Designing a nanobody against the Mediator subunit 15 KIX domain

The starting design was a nanobody set against the helices of the KIX domain of Caenorhabditis Mediator complex subunit 15. None of these binders was made or assayed, so every structure and binding effect here is a computed prediction.

Target sequence: MDPILNTFTGWRELRQERRDEIVAQLVVMFHPVAPRIYIEEAKAAERRYFAQATEFTEYLQNVGDFVHRLGRNSRQG

Starting nanobody, numbered sequentially along the chain: QVKLQESGGGLVQPGESLTLSCAVSVRVSSINFVGWYRQAPGKQREMVASILLYGLLLYLDSVKGRFTVSRDNTKNTVKLQMNSLKPEDTAIYYCNAVQPTRSGLVFYWGQGTQVTVSS

Predicted starting complex, target first:
Amino acid sequence: MDPILNTFTGWRELRQERRDEIVAQLVVMFHPVAPRIYIEEAKAAERRYFAQATEFTEYLQNVGDFVHRLGRNSRQG
Amino acid sequence: QVKLQESGGGLVQPGESLTLSCAVSVRVSSINFVGWYRQAPGKQREMVASILLYGLLLYLDSVKGRFTVSRDNTKNTVKLQMNSLKPEDTAIYYCNAVQPTRSGLVFYWGQGTQVTVSS
């Protein structure tokens, strides 16, 4: 078991390093072949969703949906 | 499809403890995010405790130090140990799983288990 129980006070208190880890996990989940090309755009979108969301599920859903659509908004369909 | 079933709720007095369990229909180790949410009457559902990838643990501020979330791979469950319970912890507690699919992220929810802390 990983002993990394951080001193979070709640999801609104997540530091950028932890949020970047969440973004990276989502990018690899949806774009396992070439995740690196999407990371910076996903991070930029995550900042907006973090600021806007009223609860964690809304935040996670919005970031996940954005990451899922990356590369798919073009002609790839 | 991931199916989730909570158990272990009940009526307790302040200061007492409860352990919630969530039986998972697939291998719990294969689920990307698992956790517990709660909803009190007239309030929004809120994240209580979650396990993300790589052992990242997230806790609601008001339960930190009192609640512990874990996976039990042997019993294929997600557990929430709740200590030092307070009346404000009274809620329906829901188990949650999040998985990537071809259509995006999918959230799976159990039916909930009632926890009531009465003075």

The binder's CDR1 placed Phe33 on target Leu26, Met29 and Leu60, while a leucine-rich CDR2 lay along target Arg18, Ile22 and Gln25. In CDR3, Pro100, Leu105 and Phe107 covered a patch around target Phe30, Leu60 and Gln61. Framework residues added contacts with target Phe56 and Thr57. Each variant was built on and compared with the reference, the best design up to that point, which stayed in place unless a variant surpassed it.

1. Tyr54Ala, Gly104Ala and Leu105Ile together were predicted to impair binding severely. Binder Leu105 had rested on target Leu26, Phe30, Leu60 and Gly64, with a backbone hydrogen bond to Gln61. Isoleucine branches closer to the backbone and may have fitted poorly, but the variant had no reliable pose, and the other substitutions could also have been responsible.

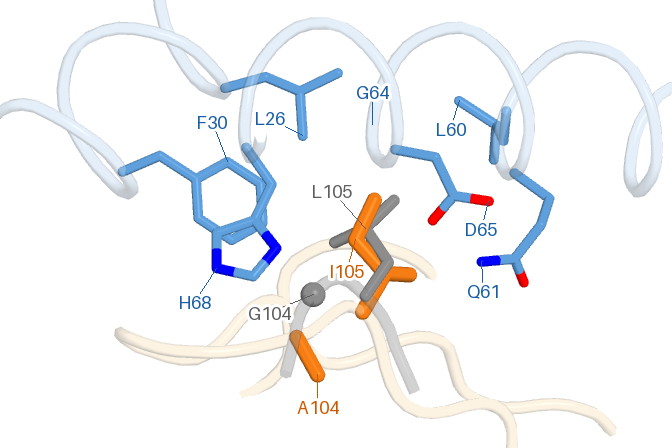
Leu105Ile and Gly104Ala near target Leu26, Phe30 and His68, with old side chains in gray, new ones in orange and target residues in blue. These views use one predicted model apiece and draw its polar contacts as dashes; the text goes by what most predictions agree on, which may be fewer bonds.

2. Tyr54Asn, Arg102Lys and Ser103Asn were predicted to leave binding essentially unchanged. Binder position 54 gave up its packing on target Gln25, suggesting that the ring was dispensable. Lys102 kept the hydrogen bond to target His68, as expected for a bond made by the backbone, and position 103 still only grazed that histidine.

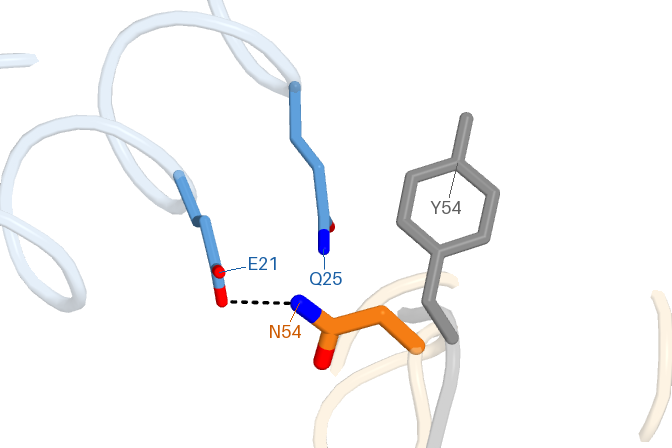
Tyr54Asn beside target Glu21 and Gln25.

3. A large predicted loss of binding followed Leu58Met, Arg102Gln and Gly104Tyr. Binder Leu58 had sat against target Phe8, Leu14 and Phe56, and Gly104 had brushed Phe30 and His68. A tyrosine might have crowded the CDR3 loop, although no dependable pose emerged to show this.

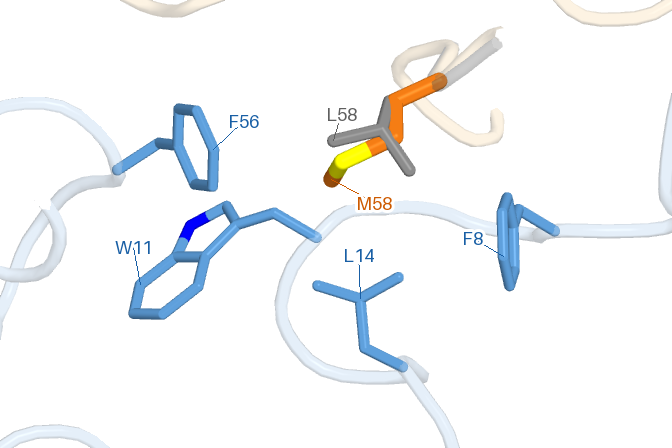
Leu58Met, overlaid on the reference pose, with target Phe8, Leu14 and Phe56.

4. Ser103Glu with Leu105Ala was predicted to impair binding greatly. The complex could not be modelled convincingly. Binder Ser103 had made little contact, so the likelier cause was that Ala105 was too short to cover target Leu26, Phe30 and Leu60, though the new charge could have contributed.

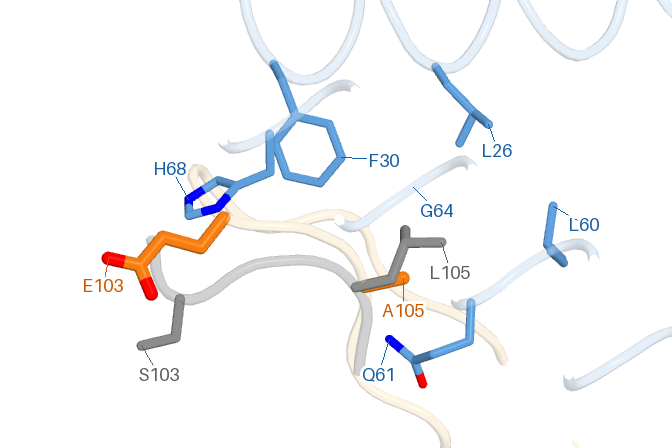
Leu105Ala and Ser103Glu, overlaid on the reference pose, near target Phe30, Leu60 and His68.

5. Leu53Asn was predicted to improve binding and became the reference. Binder Asn53 kept the packing and backbone hydrogen bond with target Gln25 but left Met29. Binder Phe33 gained contact with Gln25, and binder Leu58 moved from target Leu14 to Arg18. A small polar side chain may have suited the neighbouring glutamine better, or allowed the loop to settle differently.

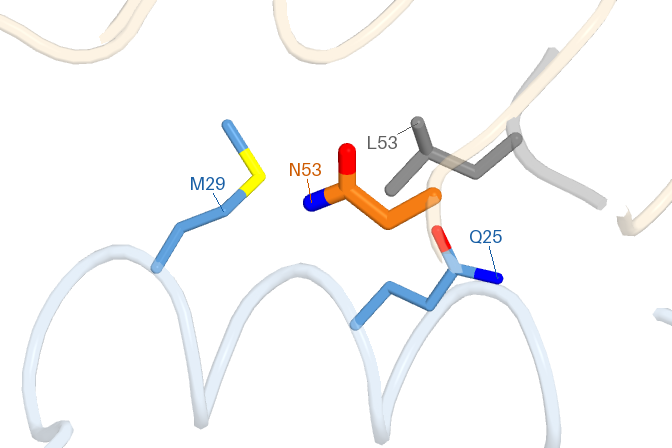
Leu53Asn beside target Gln25 and Met29.

6. Binding was predicted to be far weaker with Phe33Leu, Leu52Ile and Leu56Gln. In the reference, binder Phe33 spanned target Gln25, Leu26, Met29 and Leu60, while binder Leu52 and Leu56 touched Ile22 and Glu21, respectively. Three nonpolar side chains changed at once, and without a credible pose their effects could not be separated.

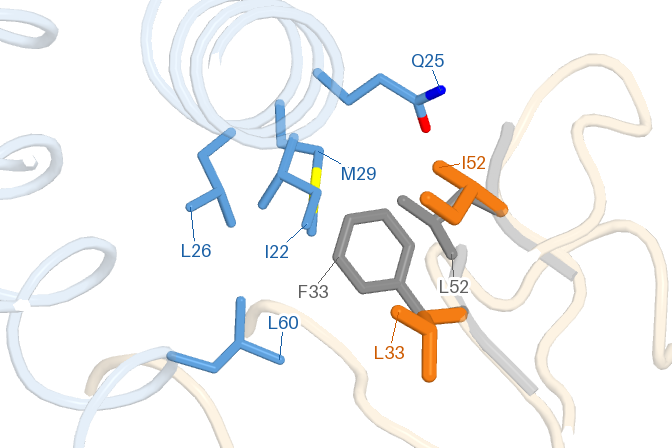
Phe33Leu and Leu52Ile, overlaid on the reference pose, with target Ile22, Leu26 and Met29.

7. Asn53Arg, Leu56Arg and Gly104Glu were predicted to impair binding sharply, and the binder's placement became uncertain. Binder Arg56 might have paired with target Glu21, but target Arg18 also lay nearby. Binder Glu104 brought a negative charge toward target Asp65. Repulsion at either site was a possible explanation.

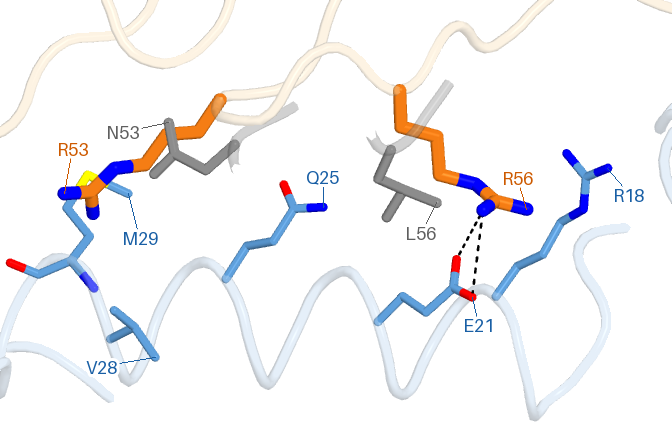
Leu56Arg and Asn53Arg near target Arg18, Glu21 and Gln25.

8. Leu56Trp, Leu58Phe, Ser103Phe and Leu105Phe caused a steep fall in predicted binding. Rings can bury more surface, but only where there is room. Binder Leu58 already touched target Arg18, and binder Leu105 was surrounded by target residues, so crowding may explain why no clear pose formed.

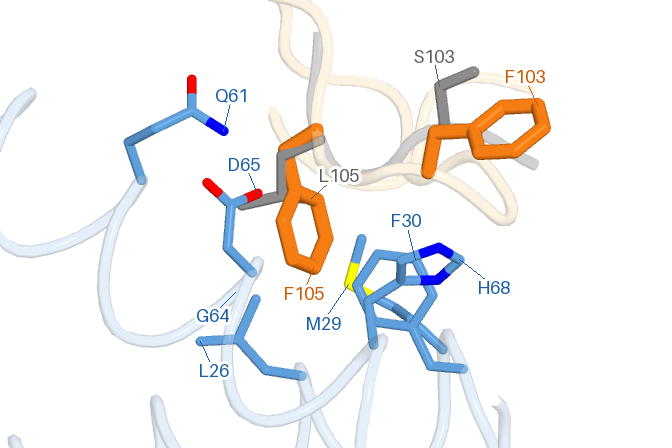
Leu105Phe and Ser103Phe, overlaid on the reference pose, near target Phe30, Gly64 and His68.

9. Leu52Lys alone was predicted to impair binding. Binder Lys52 still touched target Ile22 and also reached Gln25, while binder Leu58 lost contact with target Arg18. The lysine probably paid a cost for bringing its charge to a nonpolar surface.

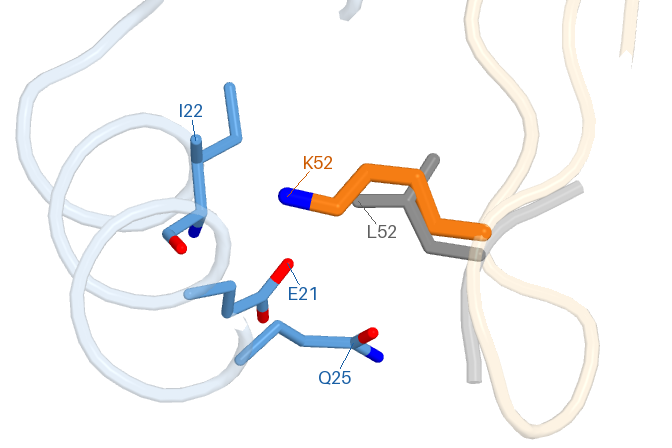
Leu52Lys with target Glu21, Ile22 and Gln25.

10. Leu52His with Leu58Tyr was predicted to impair binding heavily. The two binder leucines had packed against target Ile22 and Arg18, and both gave way to more polar, rigid rings. With no trustworthy pose, it remained unclear whether shape or polarity mattered more.

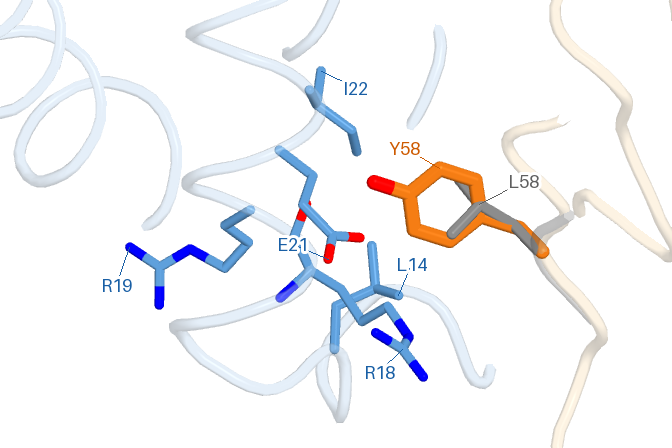
Leu58Tyr, overlaid on the reference pose, near target Leu14, Arg18 and Ile22.

11. Predicted binding dropped greatly with Thr101Leu, Leu105Phe and Phe107Val, and no stable arrangement was identified. Binder Thr101 had been peripheral, whereas Leu105 and Phe107 had shared target Leu60. Enlarging one while shrinking the other may have spoiled their joint fit.

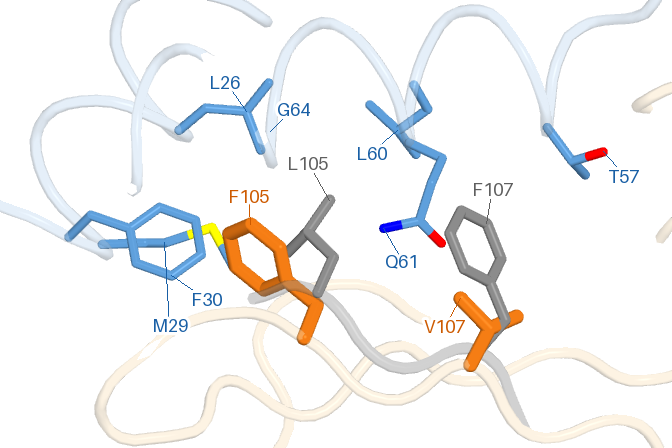
Leu105Phe and Phe107Val, overlaid on the reference pose, with target Phe30, Thr57 and Leu60.

12. Leu56Phe, Arg102Phe, Leu105Tyr and Phe107Tyr were predicted to impair binding severely. The two tyrosines brought hydroxyl groups to positions that had packed on target Leu60, and burying an unpaired hydroxyl is costly. The pose was too uncertain to confirm this or to judge the phenylalanines.

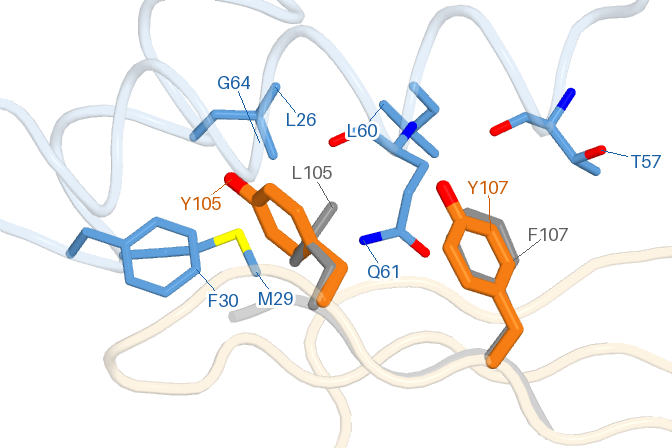
Leu105Tyr and Phe107Tyr, overlaid on the reference pose, near target Phe30, Leu60 and Gln61.

13. Pro100Ala made no appreciable difference to predicted binding and was not retained. Binder Ala100 covered target Met29 and Phe30 as the proline had, although binder Leu58 slipped off target Arg18. A small nonpolar side chain apparently sufficed.

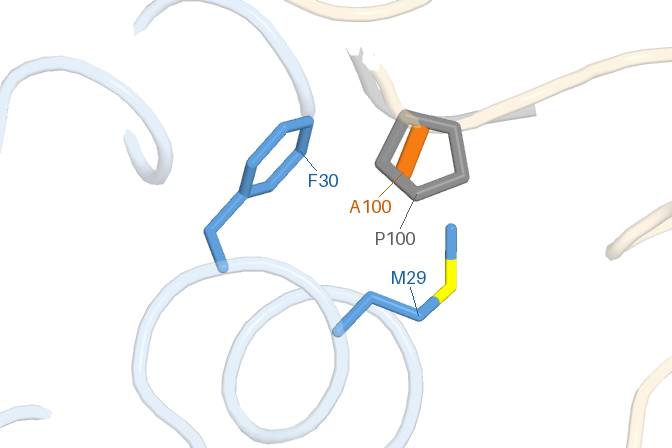
Pro100Ala against target Met29 and Phe30.

14. Leu52Phe with Leu56Phe was predicted to improve binding, and both were carried forward. Binder Phe52 kept target Ile22 and also reached target Phe56. Binder position 56, previously on target Glu21 alone, now spread across Arg18, Glu21 and Ile22. Long charged side chains have nonpolar stems on which a ring can lie, which probably helped, though neither substitution was tried alone.

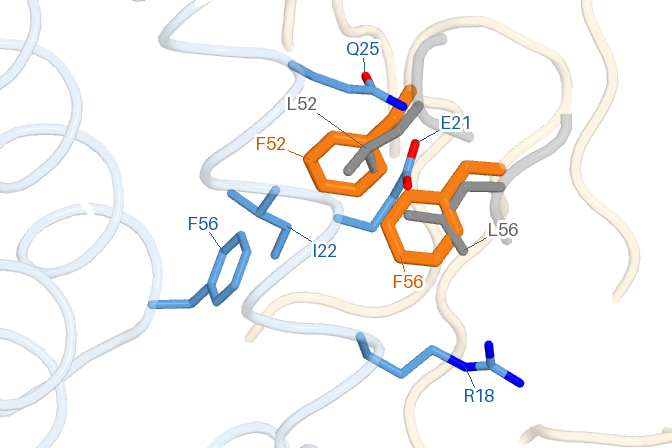
Leu56Phe and Leu52Phe with target Arg18, Glu21, Ile22 and Phe56.

15. Phe33Tyr, Tyr54Arg and Phe107Leu together were predicted to improve binding, giving a new reference. Binder Tyr33 left target Gln25, Leu26 and Met29, kept Leu60 and reached Phe56. Binder Arg54 only skimmed the target, and Leu107 lost target Leu60. Elsewhere, binder Phe52 moved from target Ile22 and Phe56 to Gln25, binder Phe56 also reached Gln25, and binder Val98 met Met29. This mixture of gains and losses did not clearly explain the result.

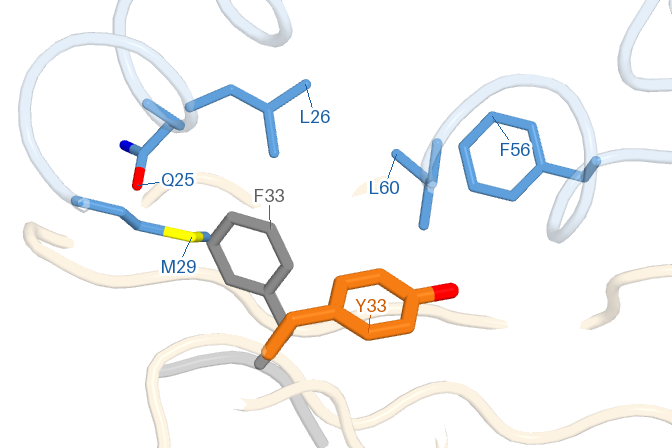
Phe33Tyr among target Leu26, Met29, Phe56 and Leu60.

16. Tyr33Ile, Phe52Tyr, Pro100Ala and Leu107Phe were predicted to improve binding, and this variant became the reference. Binder Ile33 and Tyr52 both packed on target Met29, with Tyr52 keeping Gln25. Binder Ala100 preserved the proline's contacts, and the restored Phe107 regained target Leu60. Binder Arg54 settled on target Val28 and Leu58 on target Phe56. Better nonpolar packing may have outweighed the loss of backbone hydrogen bonds from binder Asn53 to target Gln25 and from binder Leu105 to target Asp65.

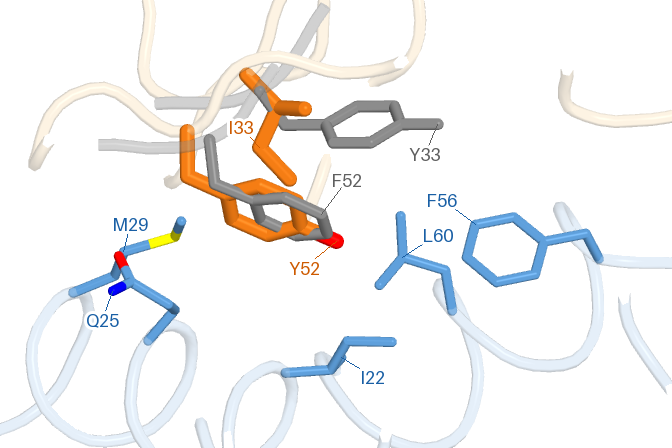
Phe52Tyr and Tyr33Ile near target Gln25, Met29 and Leu60.

17. Asn32Trp, Gly104Met and Phe107Tyr were predicted to impair binding drastically, leaving the pose unresolved. Binder Asn32 had touched target Met29, and Phe107 had lain on Thr57, Leu60 and Gln61. All three replacements were larger and may have overfilled the interface.

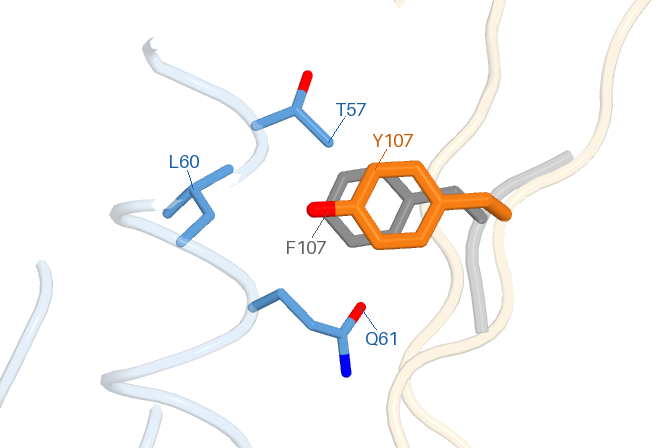
Phe107Tyr with target Thr57, Leu60 and Gln61.

18. Leu58Phe, Gly104Phe and Leu105Phe gave much poorer predicted binding and no reliable pose. Binder Leu58 had been nestled among target Leu14, Arg18, Ile22 and Phe56, and binder Leu105 was similarly enclosed. The rings plausibly lacked room, and losing Gly104 may also have restricted the loop's shape.

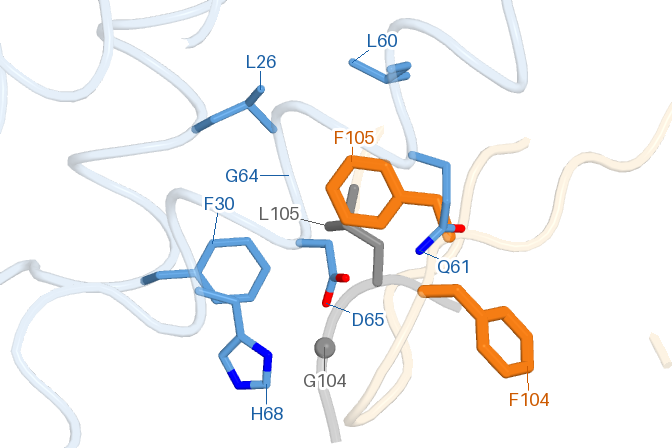
Leu105Phe and Gly104Phe near target Leu26, Phe30, Gly64 and His68.

The best design overall was variant 16, which was predicted to bind far better than the start and had a confidently modelled interface. It carried Phe33Ile, Leu52Tyr, Leu53Asn, Tyr54Arg, Leu56Phe and Pro100Ala.

Final sequence: QVKLQESGGGLVQPGESLTLSCAVSVRVSSINIVGWYRQAPGKQREMVASIYNRGFLLYLDSVKGRFTVSRDNTKNTVKLQMNSLKPEDTAIYYCNAVQATRSGLVFYWGQGTQVTVSS

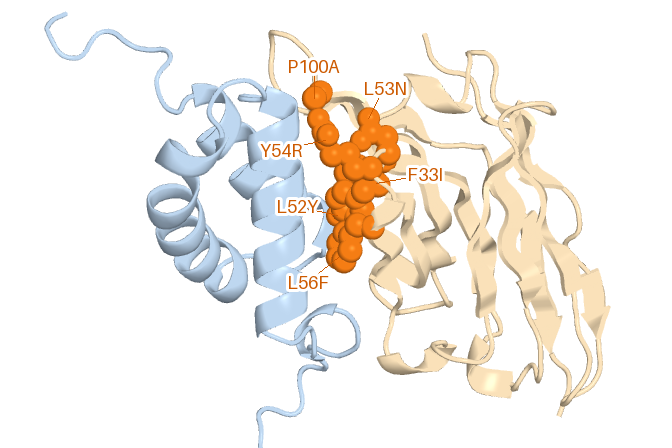
The whole final complex, with the target in pale blue, the binder in pale orange and side chains that differ from the start as orange spheres.

The predictions favored a binder that covered two neighbouring surfaces with closely fitted, mostly nonpolar side chains. On one, binder Leu105 and Phe107 packed around target Leu60 and Gln61, with Leu105 reaching Leu26 and Phe30, and a small residue at binder position 100 covered Met29 and Phe30. On the other, aromatic rings at binder positions 52 and 56 lay along the helix from target Arg18 to Met29, supported by binder Ile33 and Leu58. Small, polar asparagine suited binder position 53, while positions 54 and 102 accepted more than one side chain.

The predictions argued against lysine at binder position 52, and for keeping binder Leu58, Gly104 and Leu105. Every variant that replaced one of those three had much weaker predicted binding, though always with other substitutions present, so the case for each remained an inference.